# Swapping side chains on a minibinder for a Cro/C1-type HTH protein

The target is a Cro/C1-type HTH DNA-binding domain-containing protein from Chitinophaga.

Target sequence: MAAKKTGYETIKVLIEAGHIKQFEQIFDTVSRTNMAKDLGMNYQTFIYRLNRPVAFTLDQLFAIAKLVGVERRVIIDLVINQVDSKKRGKS

Starting minibinder: QLSPRERRNLRRAGRIYRRNMRRFEANGGGPSPAERREVEDLLIALLAAAFGVTEEDFRRFLAQ

This is the structural model for those sequences.
């Protein structure tokens, strides 16, 4: 139950249910410190890239998909949705 | 037809595309044409969005 890598299964369920539609929403329900560690990333670098998801390498994005337990395309689509949302907001 | 800024963005996206595809193949990226196409399509979609170019323009650029 609570011993299952806090947050990752919750993220998967929320994505599959359509409640997470943008990449940044992944990080609302998981320890950012733990995710950075699981990705092998420096914490400071990880935090800076949360607002610029395209700065993650493809390998890092695929690793997030593996941790969460979703297909690679699911993560890529969340990143694209966030990029597209920011373009609309910037006019 | 493409602005200097668009051409610069395509070149930057292209360098990142090639680097990522090399890493994918080096890490045992599947020999299957279908798996490689999937990764290529995902990477093209991501980089086109990131650099503000259309997927059509980026695919055309990569085909050169």
């Amino acid at each position: 139950m609570a011993a299952k890598k806090t947050g990752y299964e919750t993220i998967k369920v929320l994505i599959e249910a359509g409640h997470i539609k943008q990449f940044e929403q992944i990080f609302d329900t998981v320890s950012r410190t733990n995710m950075a560690k699981d990705l092998g990333m420096n914490y400071q670098t990880f935090i800076y890239r949360l607002n610029r998801p395209v700065a993650f390498t493809l390998d890092q994005l695929f690793a997030i998909a593996k941790l969460v337990g979703v297909e690679r395309r699911v993560i890529i689509d969340l990143v694209i949705n966030q990029v597209d949302s920011k373009k609309r907001g910037k006019s | 037809q493409l602005s200097p800024r668009e051409r610069r963005n395509l070149r930057r996206a292209g360098r990142i595309y090639r680097r990522n595809m090399r890493r994918f193949e080096a890490n045992g990226g599947g020999p299957s044409p279908a798996e490689r196409r999937e990764v290529e399509d995902l990477l093209i979609a991501l980089l086109a969005a990131a650099f503000g170019v259309t997927e059509e323009d980026f695919r055309r650029f990569l085909a050169q």

All structures and binding effects described here come from computational prediction, and none has been measured.

## L43G

Leu43, in the binder's second helix, rests against target Leu58. What happens when glycine replaces it?

The candidate is predicted to bind more tightly, and it becomes the parent, the design on which further swaps are made. Gly43 only grazes Leu58. Binder Glu38 gains a salt bridge to target Arg72, while binder Asn20 loses its hydrogen bond to the Leu58 backbone. Removing bulk may let the helix settle differently against the target.

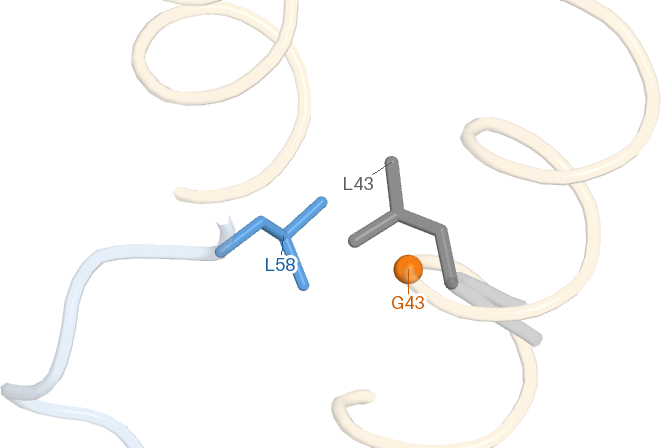
L43G beside target Leu58, with the old side chain gray, the new one orange and target residues blue. These views use one predicted model apiece and draw its polar contacts as dashes; the description keeps to bonds found in a majority of the models.

## A50D

Binder Ala50 lies against target Val54. How does aspartate fare there?

It is inferior by the score, so alanine stays. Asp50 still meets Val54, but a charged group probably gives up favorable contact with water to sit beside this nonpolar side chain.

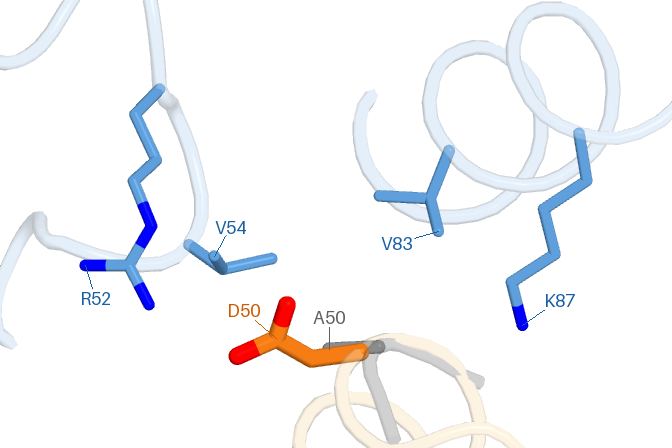
A50D among target Arg52, Val54, Val83 and Lys87.

## E38D/A45M

Binder Glu38 pairs with target Arg72, and binder Ala45 just brushes target Arg73 and Ile80. What follows from shortening the first and lengthening the second?

Predicted binding weakens, and the parent is kept. Met45 nestles against target Arg73, Ile76 and Ile80, but Asp38 holds no lasting contact. The shorter acid may fail to reach Arg72, although the methionine could also be responsible.

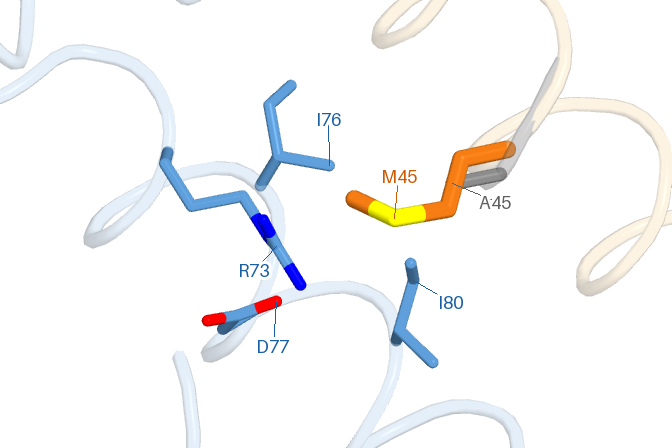
A45M with target Arg73, Ile76, Asp77 and Ile80.

## R23Y/G43I

Arg23, in the binder's first helix, leans on target Thr57, while binder Gly43 hardly meets target Leu58. What do tyrosine and isoleucine do in their places?

This candidate is far inferior by the score and is set aside. Ile43 restores contact with Leu58, Tyr23 finds no steady partner, and binder Asn27 loses its hydrogen bond to target Asp59. Renewed bulk at 43 may undo the benefit of glycine, but the two effects cannot be separated.

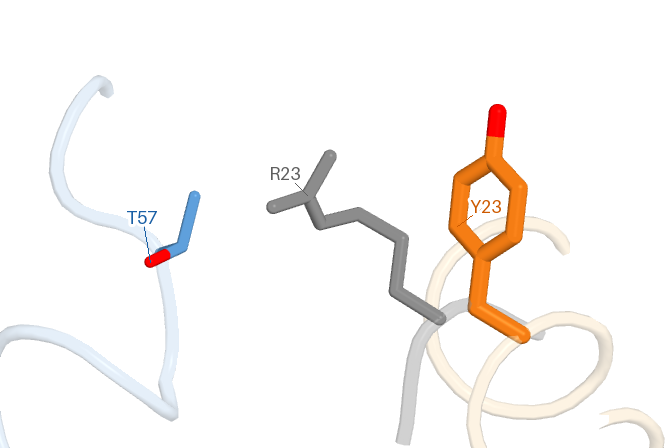
R23Y next to target Thr57.

## F24Y/A49D

Binder Phe24 skims target Asp59. Binder Ala49 touches target Ile80 and makes a backbone hydrogen bond to target Lys87. How does the design respond to tyrosine at 24 and aspartate at 49?

It is predicted to bind much more weakly, and neither swap is retained. Tyr24 remains at the margin of Asp59. Asp49 keeps alanine's contacts and adds a salt bridge to Lys87, but lies near target Asp84. Repulsion between the acids, plus a charge against Ile80, may outweigh the new bridge.

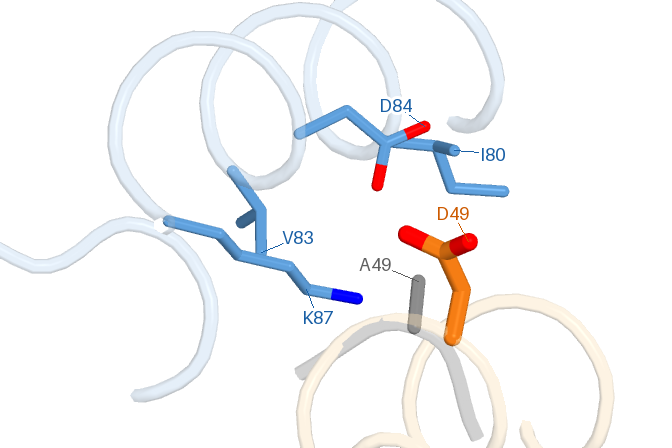
A49D with target Ile80, Val83, Asp84 and Lys87.

## F24H/I44V

The parent's Phe24 has only glancing contact with target Asp59, and its Ile44 has no steady partner on the target. What if they become histidine and valine?

The result is superior by the score, and both swaps enter the parent. His24 hydrogen-bonds to Asp59 and fits against both it and target Phe62. A ring that can donate a hydrogen bond suits an acidic neighbor, which plausibly explains the gain. Val44 stays off the interface, though it may contribute indirectly.

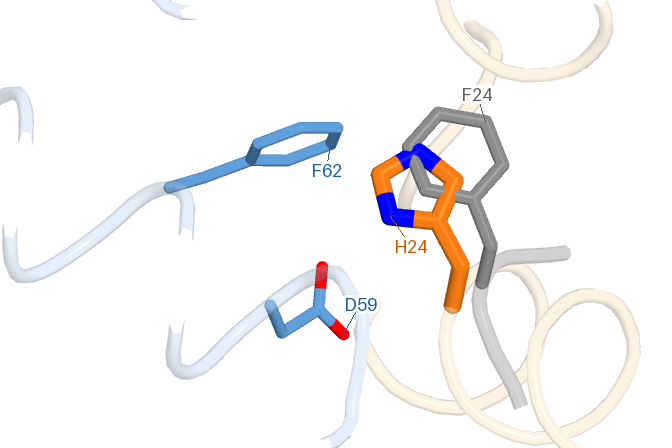
F24H beside target Asp59 and Phe62.

## Y17F

Binder Tyr17 makes no sustained contact with the target. Does removing its hydroxyl matter?

Predicted binding is about the same, and the parent keeps tyrosine. Phe17 does not engage the target either, so the hydroxyl appears to add little.

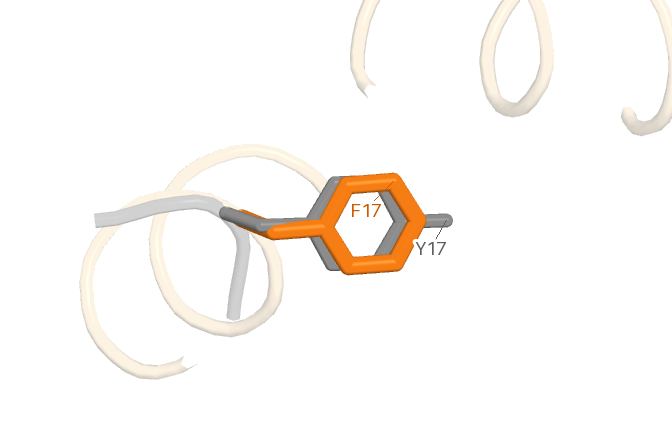
Y17F, with no target residue near enough to draw.

## E38L/G43S

Binder Glu38 bridges to target Arg72 but also sits near the like-charged target Glu71. Binder Gly43 scarcely reaches target Leu58. Where do leucine and serine leave the balance?

The pair is inferior by the score and is dropped. Leu38 has no stable target contact, Ser43 presses on Leu58, and binder His24 no longer packs against target Asp59. The lost salt bridge, the added side chain at 43, or both could account for this.

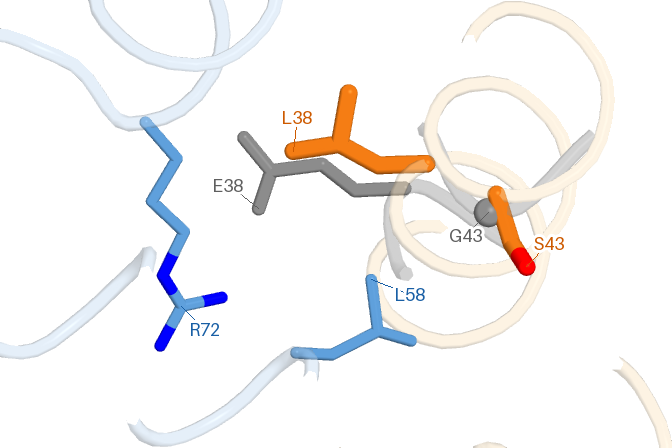
E38L/G43S with target Leu58 and Arg72.

## E35L/L42K

Binder Glu35 forms a salt bridge with target Arg72, and binder Leu42 sits among target Phe62, Arg72, Arg73 and Ile76. What comes of making the first nonpolar and the second positive?

The candidate is predicted to bind far more weakly, leaving the parent in place. Its position on the target is too uncertain to assign contacts. On chemical grounds, removing an acid and introducing lysine near these arginines would both be expected to hurt.

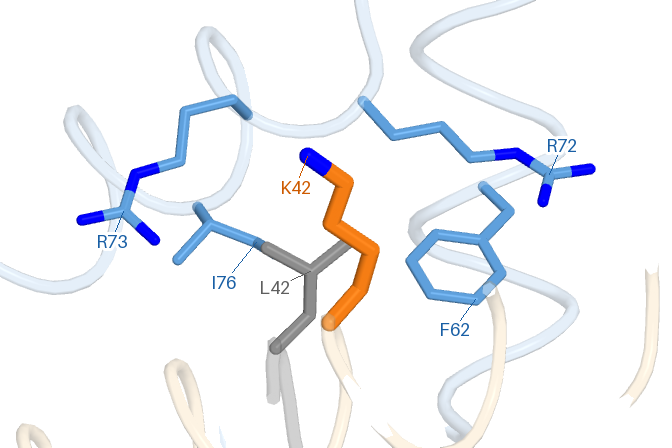
L42K with target Phe62, Arg72, Arg73 and Ile76.

## G28V/S32P

Neither Gly28, in the binder's first helix, nor Ser32, in the following loop, steadily touches the target. What is the effect of valine and proline here?

By the score the result is far inferior, and the parent stands. Neither new residue engages the target, yet binder His24 and Asn27 lose their hydrogen bonds to target Asp59. Binder Asn20 shifts from target Leu58 to Thr57, which binder Arg23 also meets. A more restricted backbone may have repositioned the first helix.

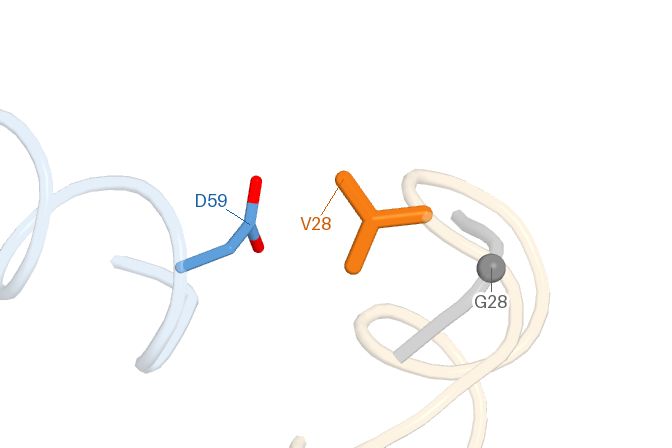
G28V near target Asp59, with the old binder laid onto the new pose.

## E55Q

Glu55, in the binder's third helix, has no regular partner on the target. What does neutralizing it do?

The score is essentially level, so glutamate remains. Gln55 is likewise uninvolved, suggesting that this charge matters little to the interface.

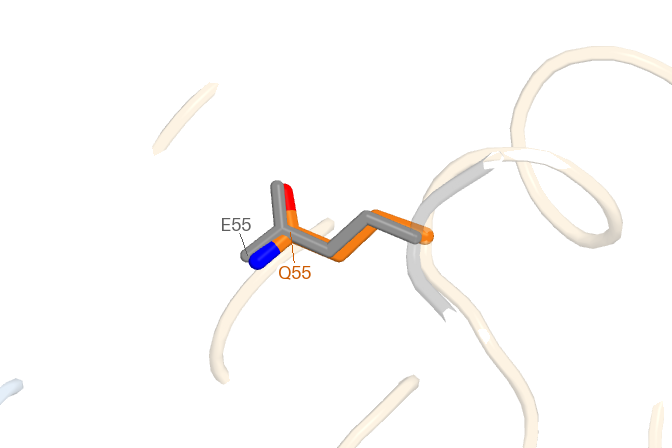
E55Q, with no target residue close enough to show.

## I16A/A49L

Binder Ile16 lacks a steady target contact, while binder Ala49 meets target Ile80 and has a backbone hydrogen bond to target Lys87. How does shrinking one and enlarging the other turn out?

Predicted binding hardly changes, and the parent is retained. Leu49 reaches target Val54, Ile80 and Val83 but lacks the Lys87 bond. Binder Leu46 trades target Val79 for Val54 and Leu58, and binder Asn20 regains its bond to the Leu58 backbone. The gains and losses may cancel.

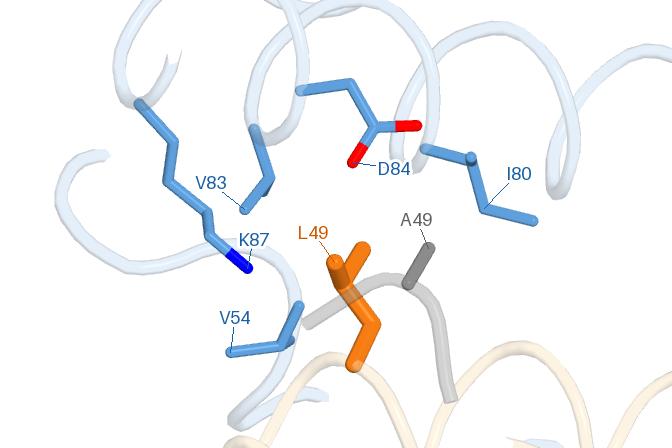
A49L among target Val54, Ile80, Val83, Asp84 and Lys87.

## N20V/L47M

Binder Asn20 rests on target Leu58, and binder Leu47 has no persistent target contact. What do valine and methionine bring?

Much weaker binding is predicted, so both are discarded. Val20 still meets Leu58, and Met47 grazes target Val54. These contacts do not explain so large a drop, though valine cannot make the side-chain hydrogen bonds available to asparagine.

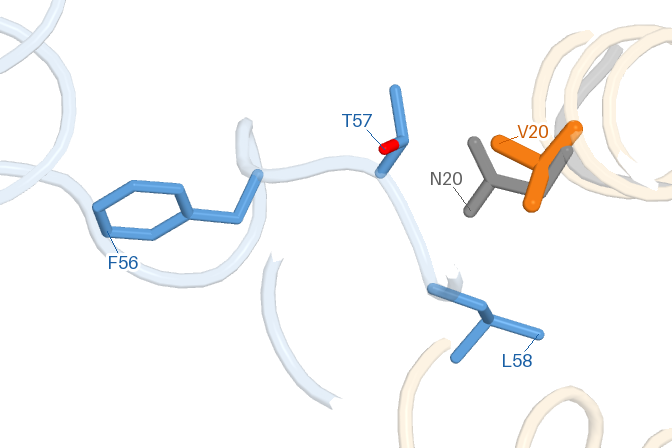
N20V beside target Phe56, Thr57 and Leu58.

## N20F/L42F

In the parent, Asn20 touches target Leu58, and Leu42 contacts target Phe62, Arg72, Arg73 and Ile76. What happens with phenylalanine at both positions?

The candidate is far inferior by the score and goes no further. No reliable placement on the target emerges. The large rings may crowd the interface, but there are no trustworthy contacts to confirm it.

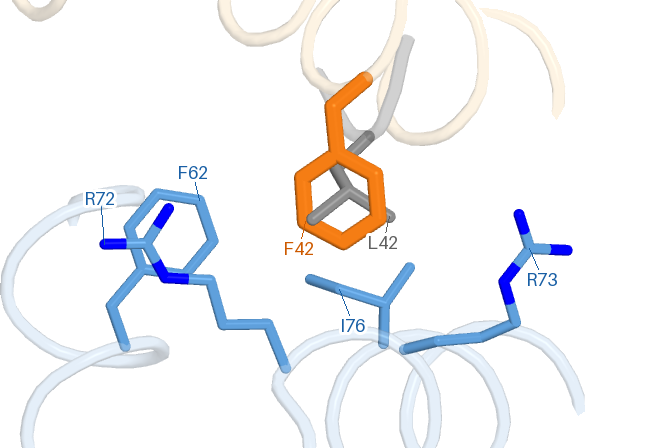
The L42F swap of this pair, with target Phe62, Arg72, Arg73 and Ile76.

## L42F

Binder Leu42 still lies among target Phe62, Arg72, Arg73 and Ile76. How does phenylalanine fare there alone?

It is predicted to bind more weakly, and leucine stays. Phe42 touches the same residues, and binder Glu38 is no longer close to target Glu71. The flat ring probably fits less well than leucine's branched chain. The steeper loss with N20F/L42F suggests that Phe20 carried an additional cost.

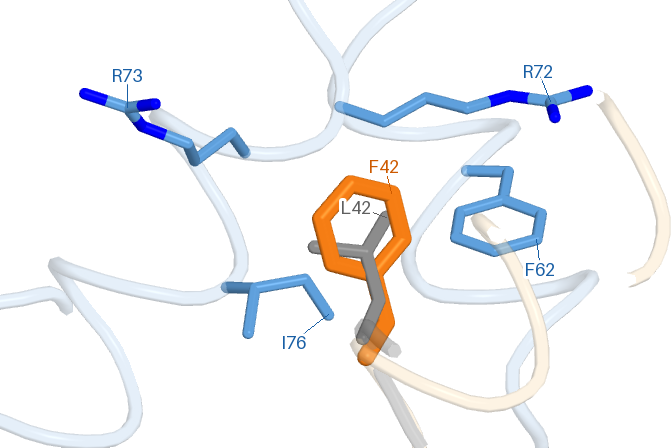
L42F alone, with target Phe62, Arg72, Arg73 and Ile76.

## R23I/G28V

Binder Arg23 now only brushes target Thr57 and Asp59, and binder Gly28 has no steady target contact. What results from isoleucine and valine?

This candidate is predicted to bind more tightly and becomes the parent. Ile23 remains marginal and Val28 uninvolved, but binder Asn20 gains contact with Thr57 and a hydrogen bond to the backbone of target Leu58. The benefit may be an indirect adjustment of the first helix, and neither swap can be credited alone. Since Val28 is tolerated here, the G28V/S32P loss probably involved the proline.

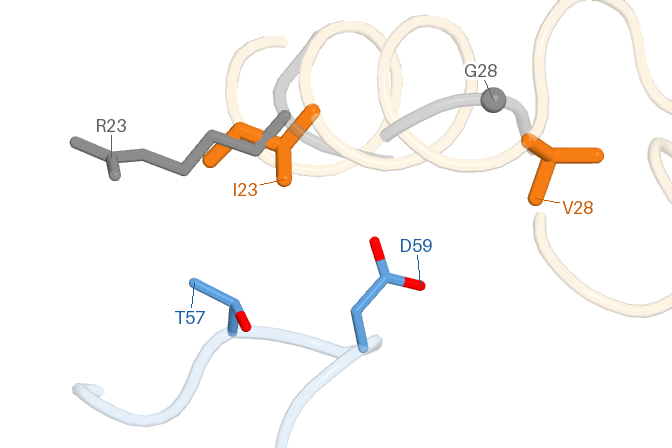
R23I/G28V near target Thr57 and Asp59.

## The final design and what the target favors

The best design overall carries R23I/F24H/G28V/L43G/I44V. It is far superior to the start by the score, and its interface is predicted with confidence.

Final sequence: QLSPRERRNLRRAGRIYRRNMRIHEANVGGPSPAERREVEDLGVALLAAAFGVTEEDFRRFLAQ

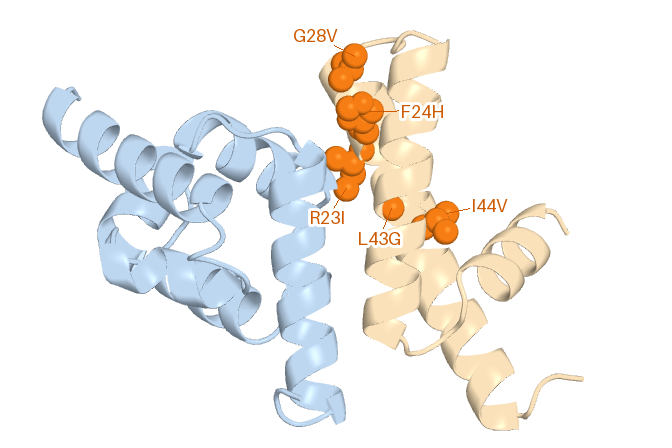
The whole final complex, with the target pale blue, the binder pale orange and side chains that differ from the start as orange spheres.

The predictions favor a nonpolar face on the binder's second helix: Val39 on target Phe62, Leu42 among target Phe62, Arg72, Arg73 and Ile76, Leu46 on target Ile76 and Val79, and Ala49 and Ala50 on target Ile80 and Val54, respectively. Size appears to matter, with leucine preferred to phenylalanine at 42 and glycine to leucine at 43.

Around that face, they favor well-placed polar groups. Binder Glu35 and Glu38 supply long acidic side chains for target Arg72, binder His24 and Asn27 hydrogen-bond to target Asp59, and the compact binder Asn20 bonds to the backbone of target Leu58.

Although much of the evidence comes from paired swaps, the predictions argue against acids at binder positions 49 and 50, lysine at 42, nonpolar replacements at 20, proline at 32, and giving up either glutamate that reaches target Arg72.